The target was protein adenylyltransferase.

Target sequence: MDALSLLREHEPELKKRFSVAKIGIFGSFSRREERLDSDVDILVTFQEGKKTFDNFMGTKFYLEDLFQRKVDLVTDAALKPLIREPILQEVVYA

Starting antibody Fv, numbered sequentially along each chain: VH: QVQLVQSGAEVKKPGSSVKVSCKASGGTFSLHNYHWVRQAPGQGLEWIGRILLALGDINYNQKFKGRATITADKSTSTAYMELSSLRSEDTAVYYCARLSIIEGAAMAYWGQGTLVTVSS VL: QIQLTQSPSSLSASVGDRVTITCSASSSLRRLYWYQQKPGKAPKAWIYYTSNLASGVPSRFSGSGSGTDYTLTISSLQPEDFATYYCQQGDELPYTFGGGTKVEIK

All structures and binding effects were computed rather than measured, and may be mistaken.

## Candidate 1: H:L99H

The heavy-chain mutation H:L99H was judged a large loss for predicted binding. In the starting design, which served as the parent, this CDR-H3 leucine lay against target Q68 (target residues carry no prefix). With histidine, no reliable complex was obtained, so the site may be poorly suited to a polar ring.

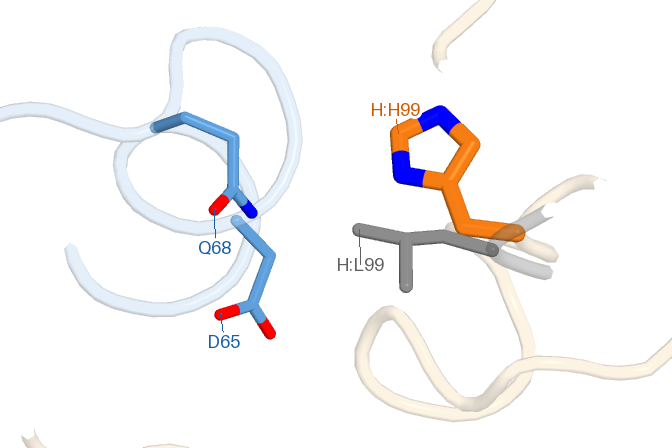
H:L99H beside target D65 and Q68, with the old side chain in gray, the new one in orange and target residues in blue. Each close-up shows one of several predicted models, with close polar atoms joined by dashes; the text counts only contacts that most of the models share.

## Candidate 2: H:A105L

The model indicated that H:A105L greatly weakened the interface. The parent's CDR-H3 alanine rested against D65, whereas the leucine variant could not be placed with confidence. There was probably too little room for a larger side chain.

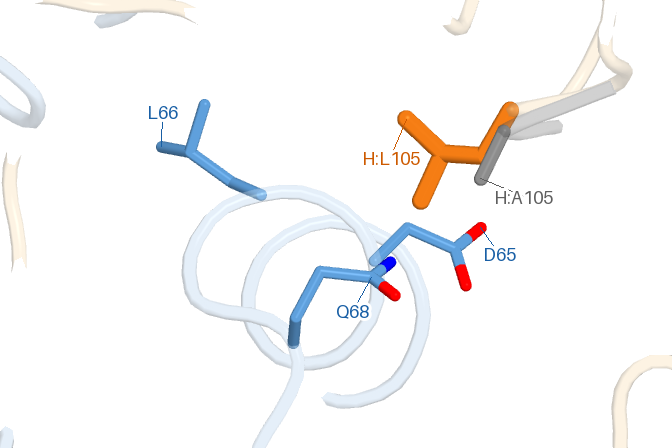
H:A105L superimposed on the parent's pose, near target D65, L66 and Q68.

## Candidate 3: L:R30E and L:R31K

Under the light-chain pair L:R30E and L:R31K, predicted binding was much worse. In the parent's CDR-L1, L:R30 contacted F61 and L:R31 formed a salt bridge with D65. The candidate's binding mode was uncertain. Reversing a charge near acidic E64 and D65 was a plausible cause, but the mutations were not separated.

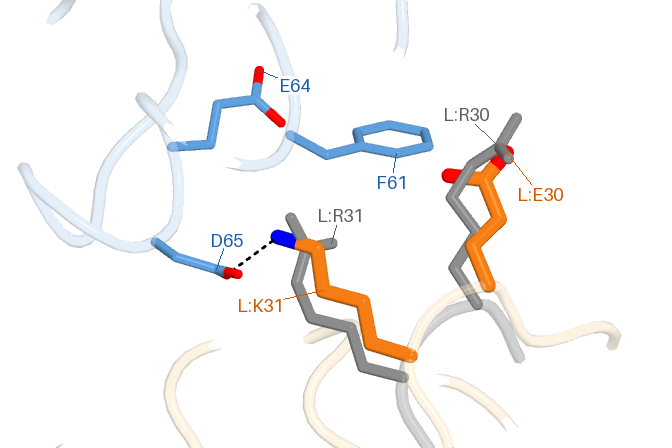
L:R30E and L:R31K with target F61, E64 and D65.

## Candidate 4: H:L99P

With H:L99P, the binder was expected to hold the target less tightly. The leucine had packed against Q68, and the proline variant gave no dependable structure of the complex. Proline is shorter and restricts the backbone, either of which could have disturbed CDR-H3.

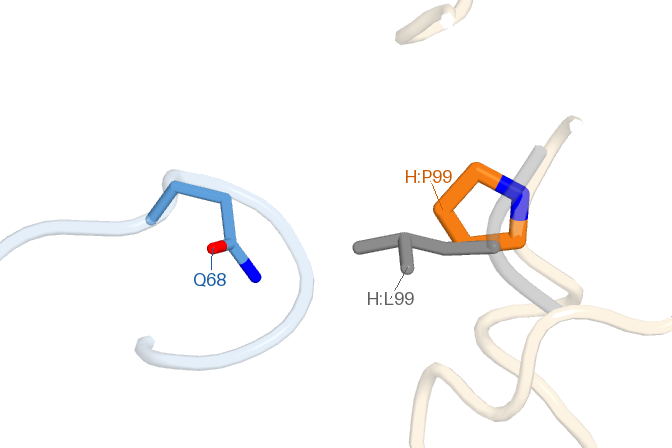
H:L99P next to target Q68.

## Candidate 5: L:L93F

L:L93F counted as a gain for predicted binding, and this candidate became the parent. The CDR-L3 leucine had made no consistent target contact, and phenylalanine only grazed Q68. Meanwhile, Q68 lost its hydrogen bond with H:R50 and its packing with H:L52. These contacts did not explain the improvement.

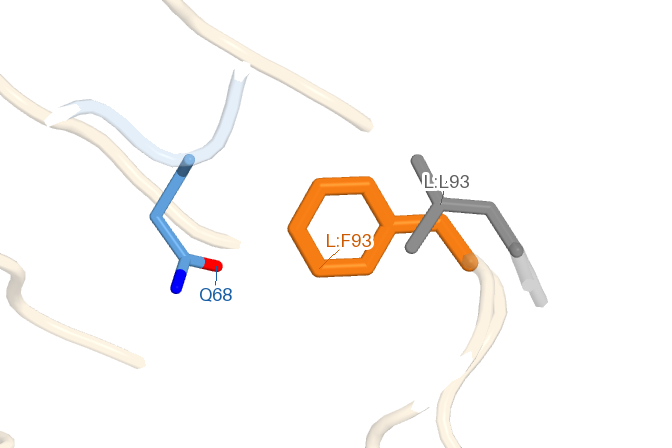
L:L93F next to target Q68.

## Candidate 6: H:L55H

According to the model, H:L55H severely weakened the interface. This CDR-H2 leucine had sat against A3, F29 and F67, a nonpolar patch well matched to an aliphatic side chain. The variant had no convincing bound arrangement, perhaps because burying histidine's polar nitrogens there was costly.

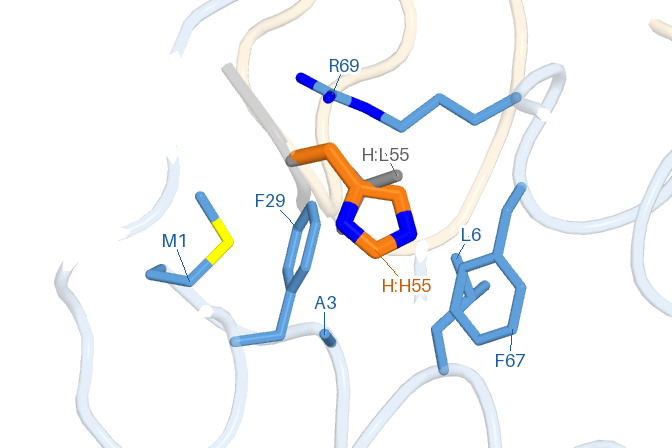
H:L55H overlaid on the parent's pose, among target A3, L6, F29, F67 and R69.

## Candidate 7: H:G104K and L:Y49R

Under H:G104K and L:Y49R together, computed binding fell sharply. In the parent, H:G104 in CDR-H3 brushed D65, and L:Y49 in CDR-L2 hydrogen-bonded to it. Although positive charges might seem suited to an aspartate, the candidate could not be positioned reliably. Crowding or loss of the tyrosine's bond may have been responsible.

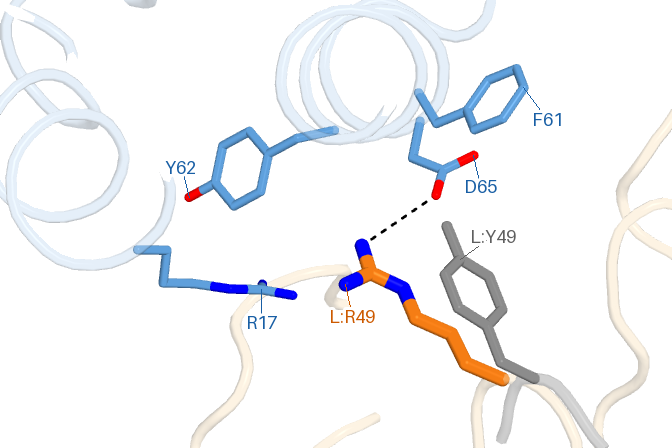
L:Y49R with target R17, F61, Y62 and D65.

## Candidate 8: H:L31K and H:L52F

With H:L31K and H:L52F, the binder was predicted to grip the target more tightly, and both were carried forward. In CDR-H1, H:L31 had simply packed against S5, L6 and E9. Lysine kept the L6 contact while forming a hydrogen bond to S5 and a salt bridge with E9, matching a partly nonpolar, partly acidic surface.

In CDR-H2, H:L52 had only skimmed L6, L66 and F67, whereas the larger phenylalanine packed against L6 and F67. Elsewhere, H:A54 gained contact with L6, H:I101 with D65 and H:I102 with E13, while H:R50 lost its packing against Q68. Neither mutation could be credited alone.

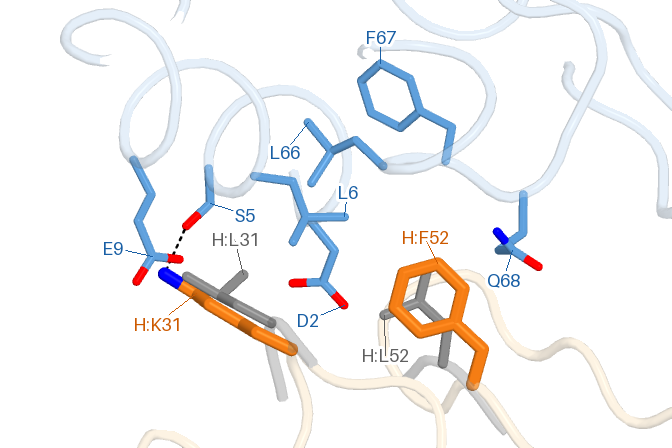
H:L31K and H:L52F with target S5, L6, E9, L66 and F67.

## Candidate 9: H:I102E and L:R30E

The pair H:I102E and L:R30E was rated a major setback for predicted binding. In the parent, H:I102 in CDR-H3 lay against E13, and its backbone hydrogen-bonded to R17. L:R30 contacted F61 and formed a salt bridge with E64. No trustworthy complex emerged, possibly because each new glutamate would have faced an acidic target residue.

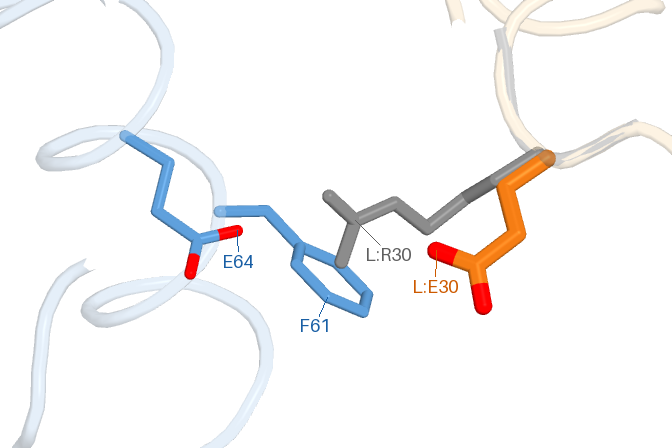
L:R30E superimposed on the parent's pose, beside target F61 and E64.

## Candidate 10: H:I102E

The model indicated that H:I102E alone weakened the interface. Glutamate retained neither the E13 packing nor the backbone bond to R17, consistent with repulsion by E13. A new hydrogen bond between the backbones of H:A54 and D2 did not compensate. The decline was smaller than in candidate 9, suggesting that L:R30E had added to the damage there.

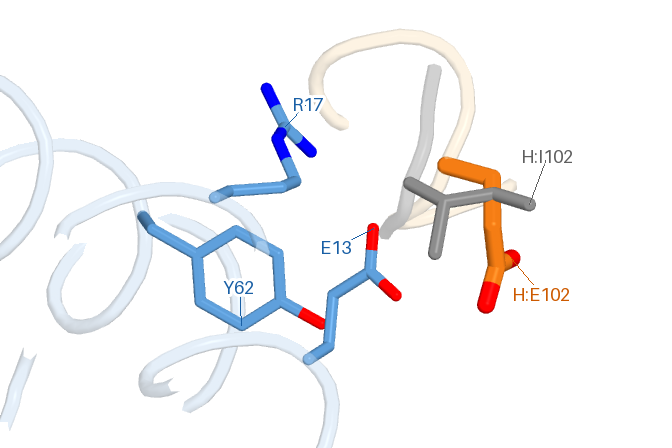
H:I102E with target E13, R17 and Y62.

## Candidate 11: H:L99N

Under H:L99N, modelled binding was far poorer. The leucine made only marginal contact with Q68 in this parent, yet asparagine left the binding mode unresolved. Together with the histidine and proline results, this suggested that leucine helped support the shape of CDR-H3.

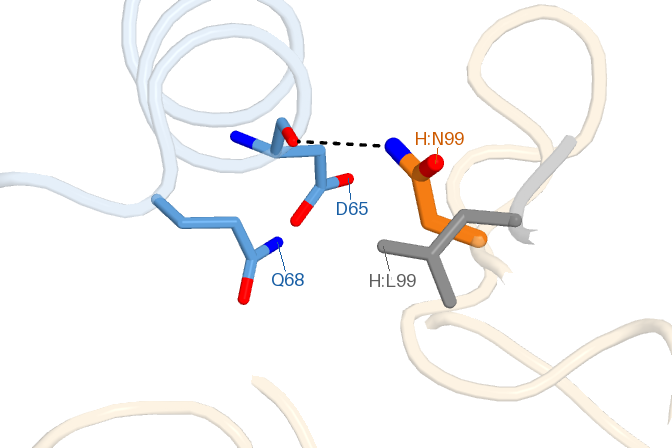
H:L99N near target D65 and Q68.

## Candidate 12: H:A54R

With H:A54R, the binder was expected to attach much more weakly. The small CDR-H2 alanine had fitted against L6, and the arginine variant yielded no credible placement. A long, charged side chain may have been hard to accommodate against that nonpolar residue.

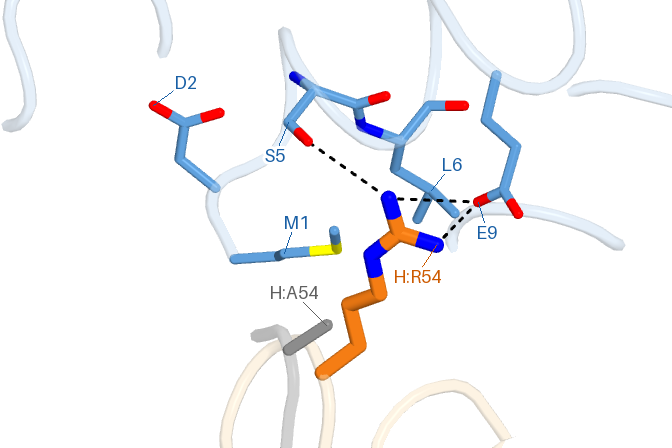
H:A54R with target M1, D2, S5, L6 and E9.

## Candidate 13: H:A105N

H:A105N amounted to a large loss for predicted binding. Asparagine kept the alanine's packing against D65 and added a hydrogen bond to that residue's backbone, while H:R50 regained its bond to Q68. The contacts therefore did not account for the result, although the earlier leucine variant likewise pointed to a size limit.

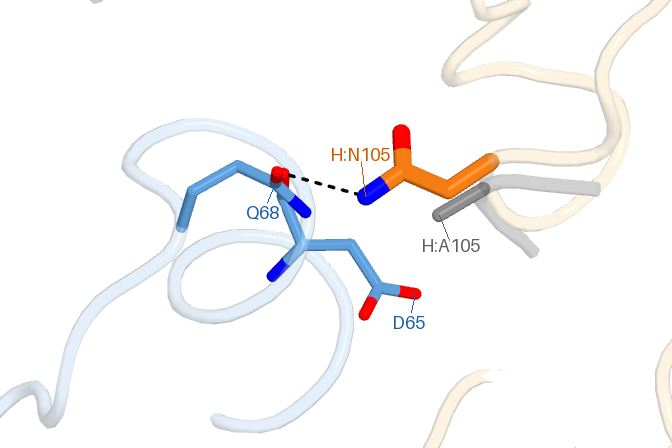
H:A105N beside target D65 and Q68.

## Candidate 14: H:I101H

In the model, H:I101H weakened the interface drastically. This CDR-H3 isoleucine had packed among H10, Y62, D65 and L66. Histidine hydrogen-bonded to target H10 but packed only against that residue and L66. H:A54 also lost L6, and H:I102 lost E13 and R17. The new polar bond apparently could not replace the broader packing.

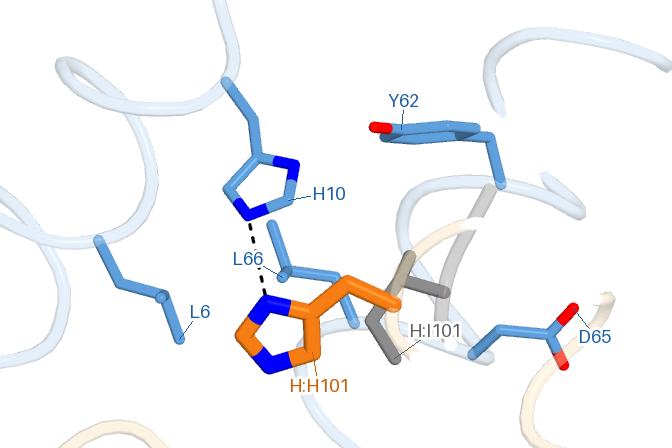
H:I101H among target L6, H10, Y62, D65 and L66.

## Candidate 15: H:I101L

Under H:I101L, predicted binding was worse. Leucine preserved contact with Y62, D65 and L66 but not with target H10. H:K31 lost its bond to S5, and H:I102 again lost E13 and R17. Since leucine and isoleucine are nonpolar isomers, side-chain shape appeared to matter here as well as hydrophobicity.

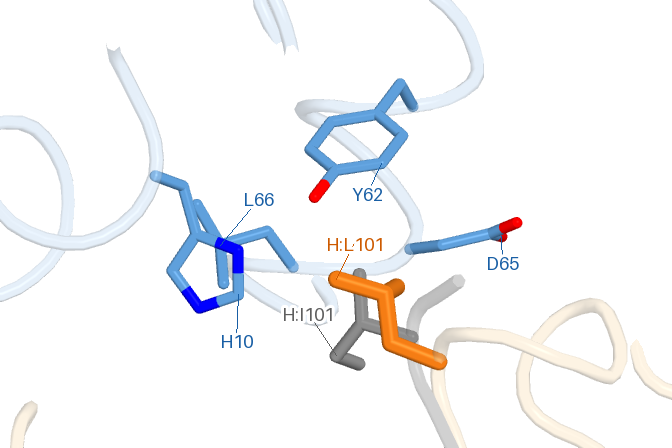
H:I101L among target H10, Y62, D65 and L66.

## Candidate 16: L:A54L

With L:A54L, the binder was predicted to hold the target more firmly, and this candidate became the parent. Neither alanine nor leucine at this CDR-L2 position made lasting contact with the target, and on the other chain H:A54 lost its packing against L6. The contacts offered no explanation for the gain.

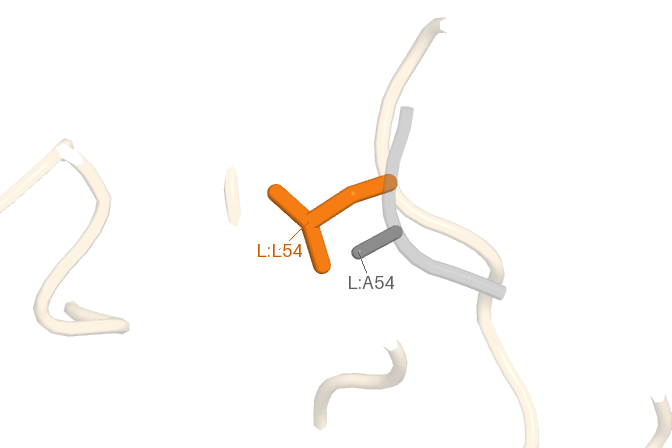
L:A54L, with no target residue near enough to be drawn.

## Candidate 17: H:A54W and H:L99Q

The combination of H:A54W and H:L99Q was judged highly detrimental to predicted binding. Where alanine had lightly touched D2 and L6, tryptophan spread across M1, D2, A3, L6 and F67. However, H:F52 lost L6, and H:L55 lost A3 and L6. H:Q99 just reached Q68, as leucine had. The tryptophan may have displaced its neighbors, but the earlier sensitivity of H:L99 made glutamine a plausible cause too.

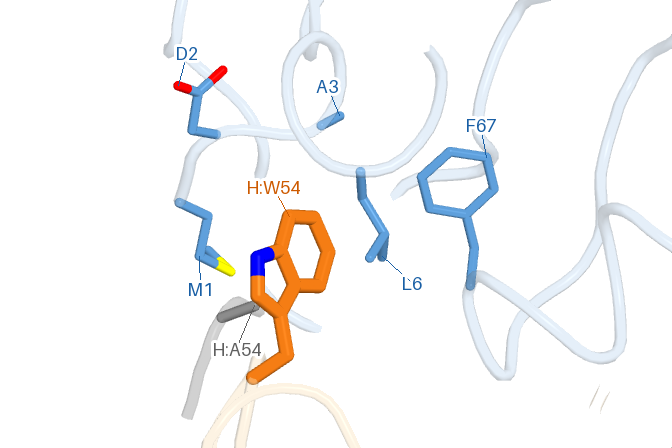
H:A54W with target M1, D2, A3, L6 and F67.

## Candidate 18: L:Y49F

The model reported a weaker interface with L:Y49F. Removing the hydroxyl eliminated the hydrogen bond to D65 and left only a glancing contact. H:I101 also lost its packing against D65, and H:I102 against Y62. The hydroxyl thus seemed to contribute directly and perhaps to steady nearby contacts.

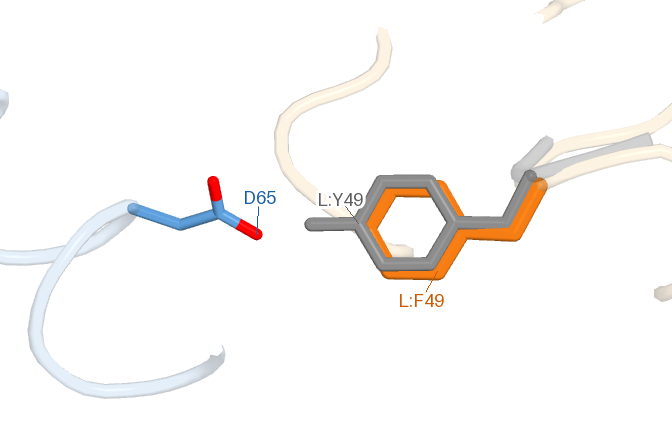
L:Y49F beside target D65.

## Best design and target preferences

Candidate 16 was the best overall, carrying H:L31K, H:L52F, L:A54L and L:L93F. Its predicted binding was far better than that of the starting design, and its interface was modelled with confidence.

Final sequence: VH: QVQLVQSGAEVKKPGSSVKVSCKASGGTFSKHNYHWVRQAPGQGLEWIGRIFLALGDINYNQKFKGRATITADKSTSTAYMELSSLRSEDTAVYYCARLSIIEGAAMAYWGQGTLVTVSS VL: QIQLTQSPSSLSASVGDRVTITCSASSSLRRLYWYQQKPGKAPKAWIYYTSNLLSGVPSRFSGSGSGTDYTLTISSLQPEDFATYYCQQGDEFPYTFGGGTKVEIK

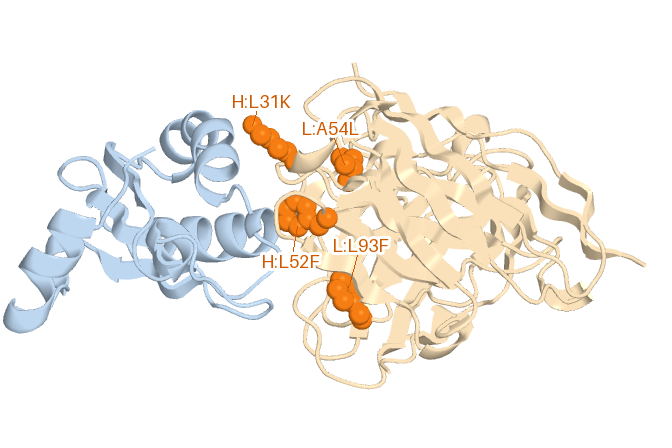
The whole final complex, with the target in pale blue, the binder in pale orange and side chains that differ from the start as orange spheres.

The predictions favored nonpolar packing around target L6 and F67, supplied by aromatic H:F52 and aliphatic H:L55, with H:K31 reaching S5 and E9 alongside. In CDR-H3, they favored isoleucine at H:101 and H:102 against the surface around Y62, a small alanine at H:105, and leucine at H:99 despite its minimal contact. Acidic E64 and D65 were met by H-bond donors and positive charges from L:R30, L:R31 and the L:Y49 hydroxyl, while H:D57, which was never varied, paired with R69. L:F93 and L:L54 were preferred for reasons the contacts did not reveal.

The predictions argued against acidic side chains facing E13 or E64, polar replacements for the aliphatic residues at H:55, H:99 and H:101, and added bulk at H:105 or, less certainly, H:54. An extra hydrogen bond was not by itself a sign of better predicted binding.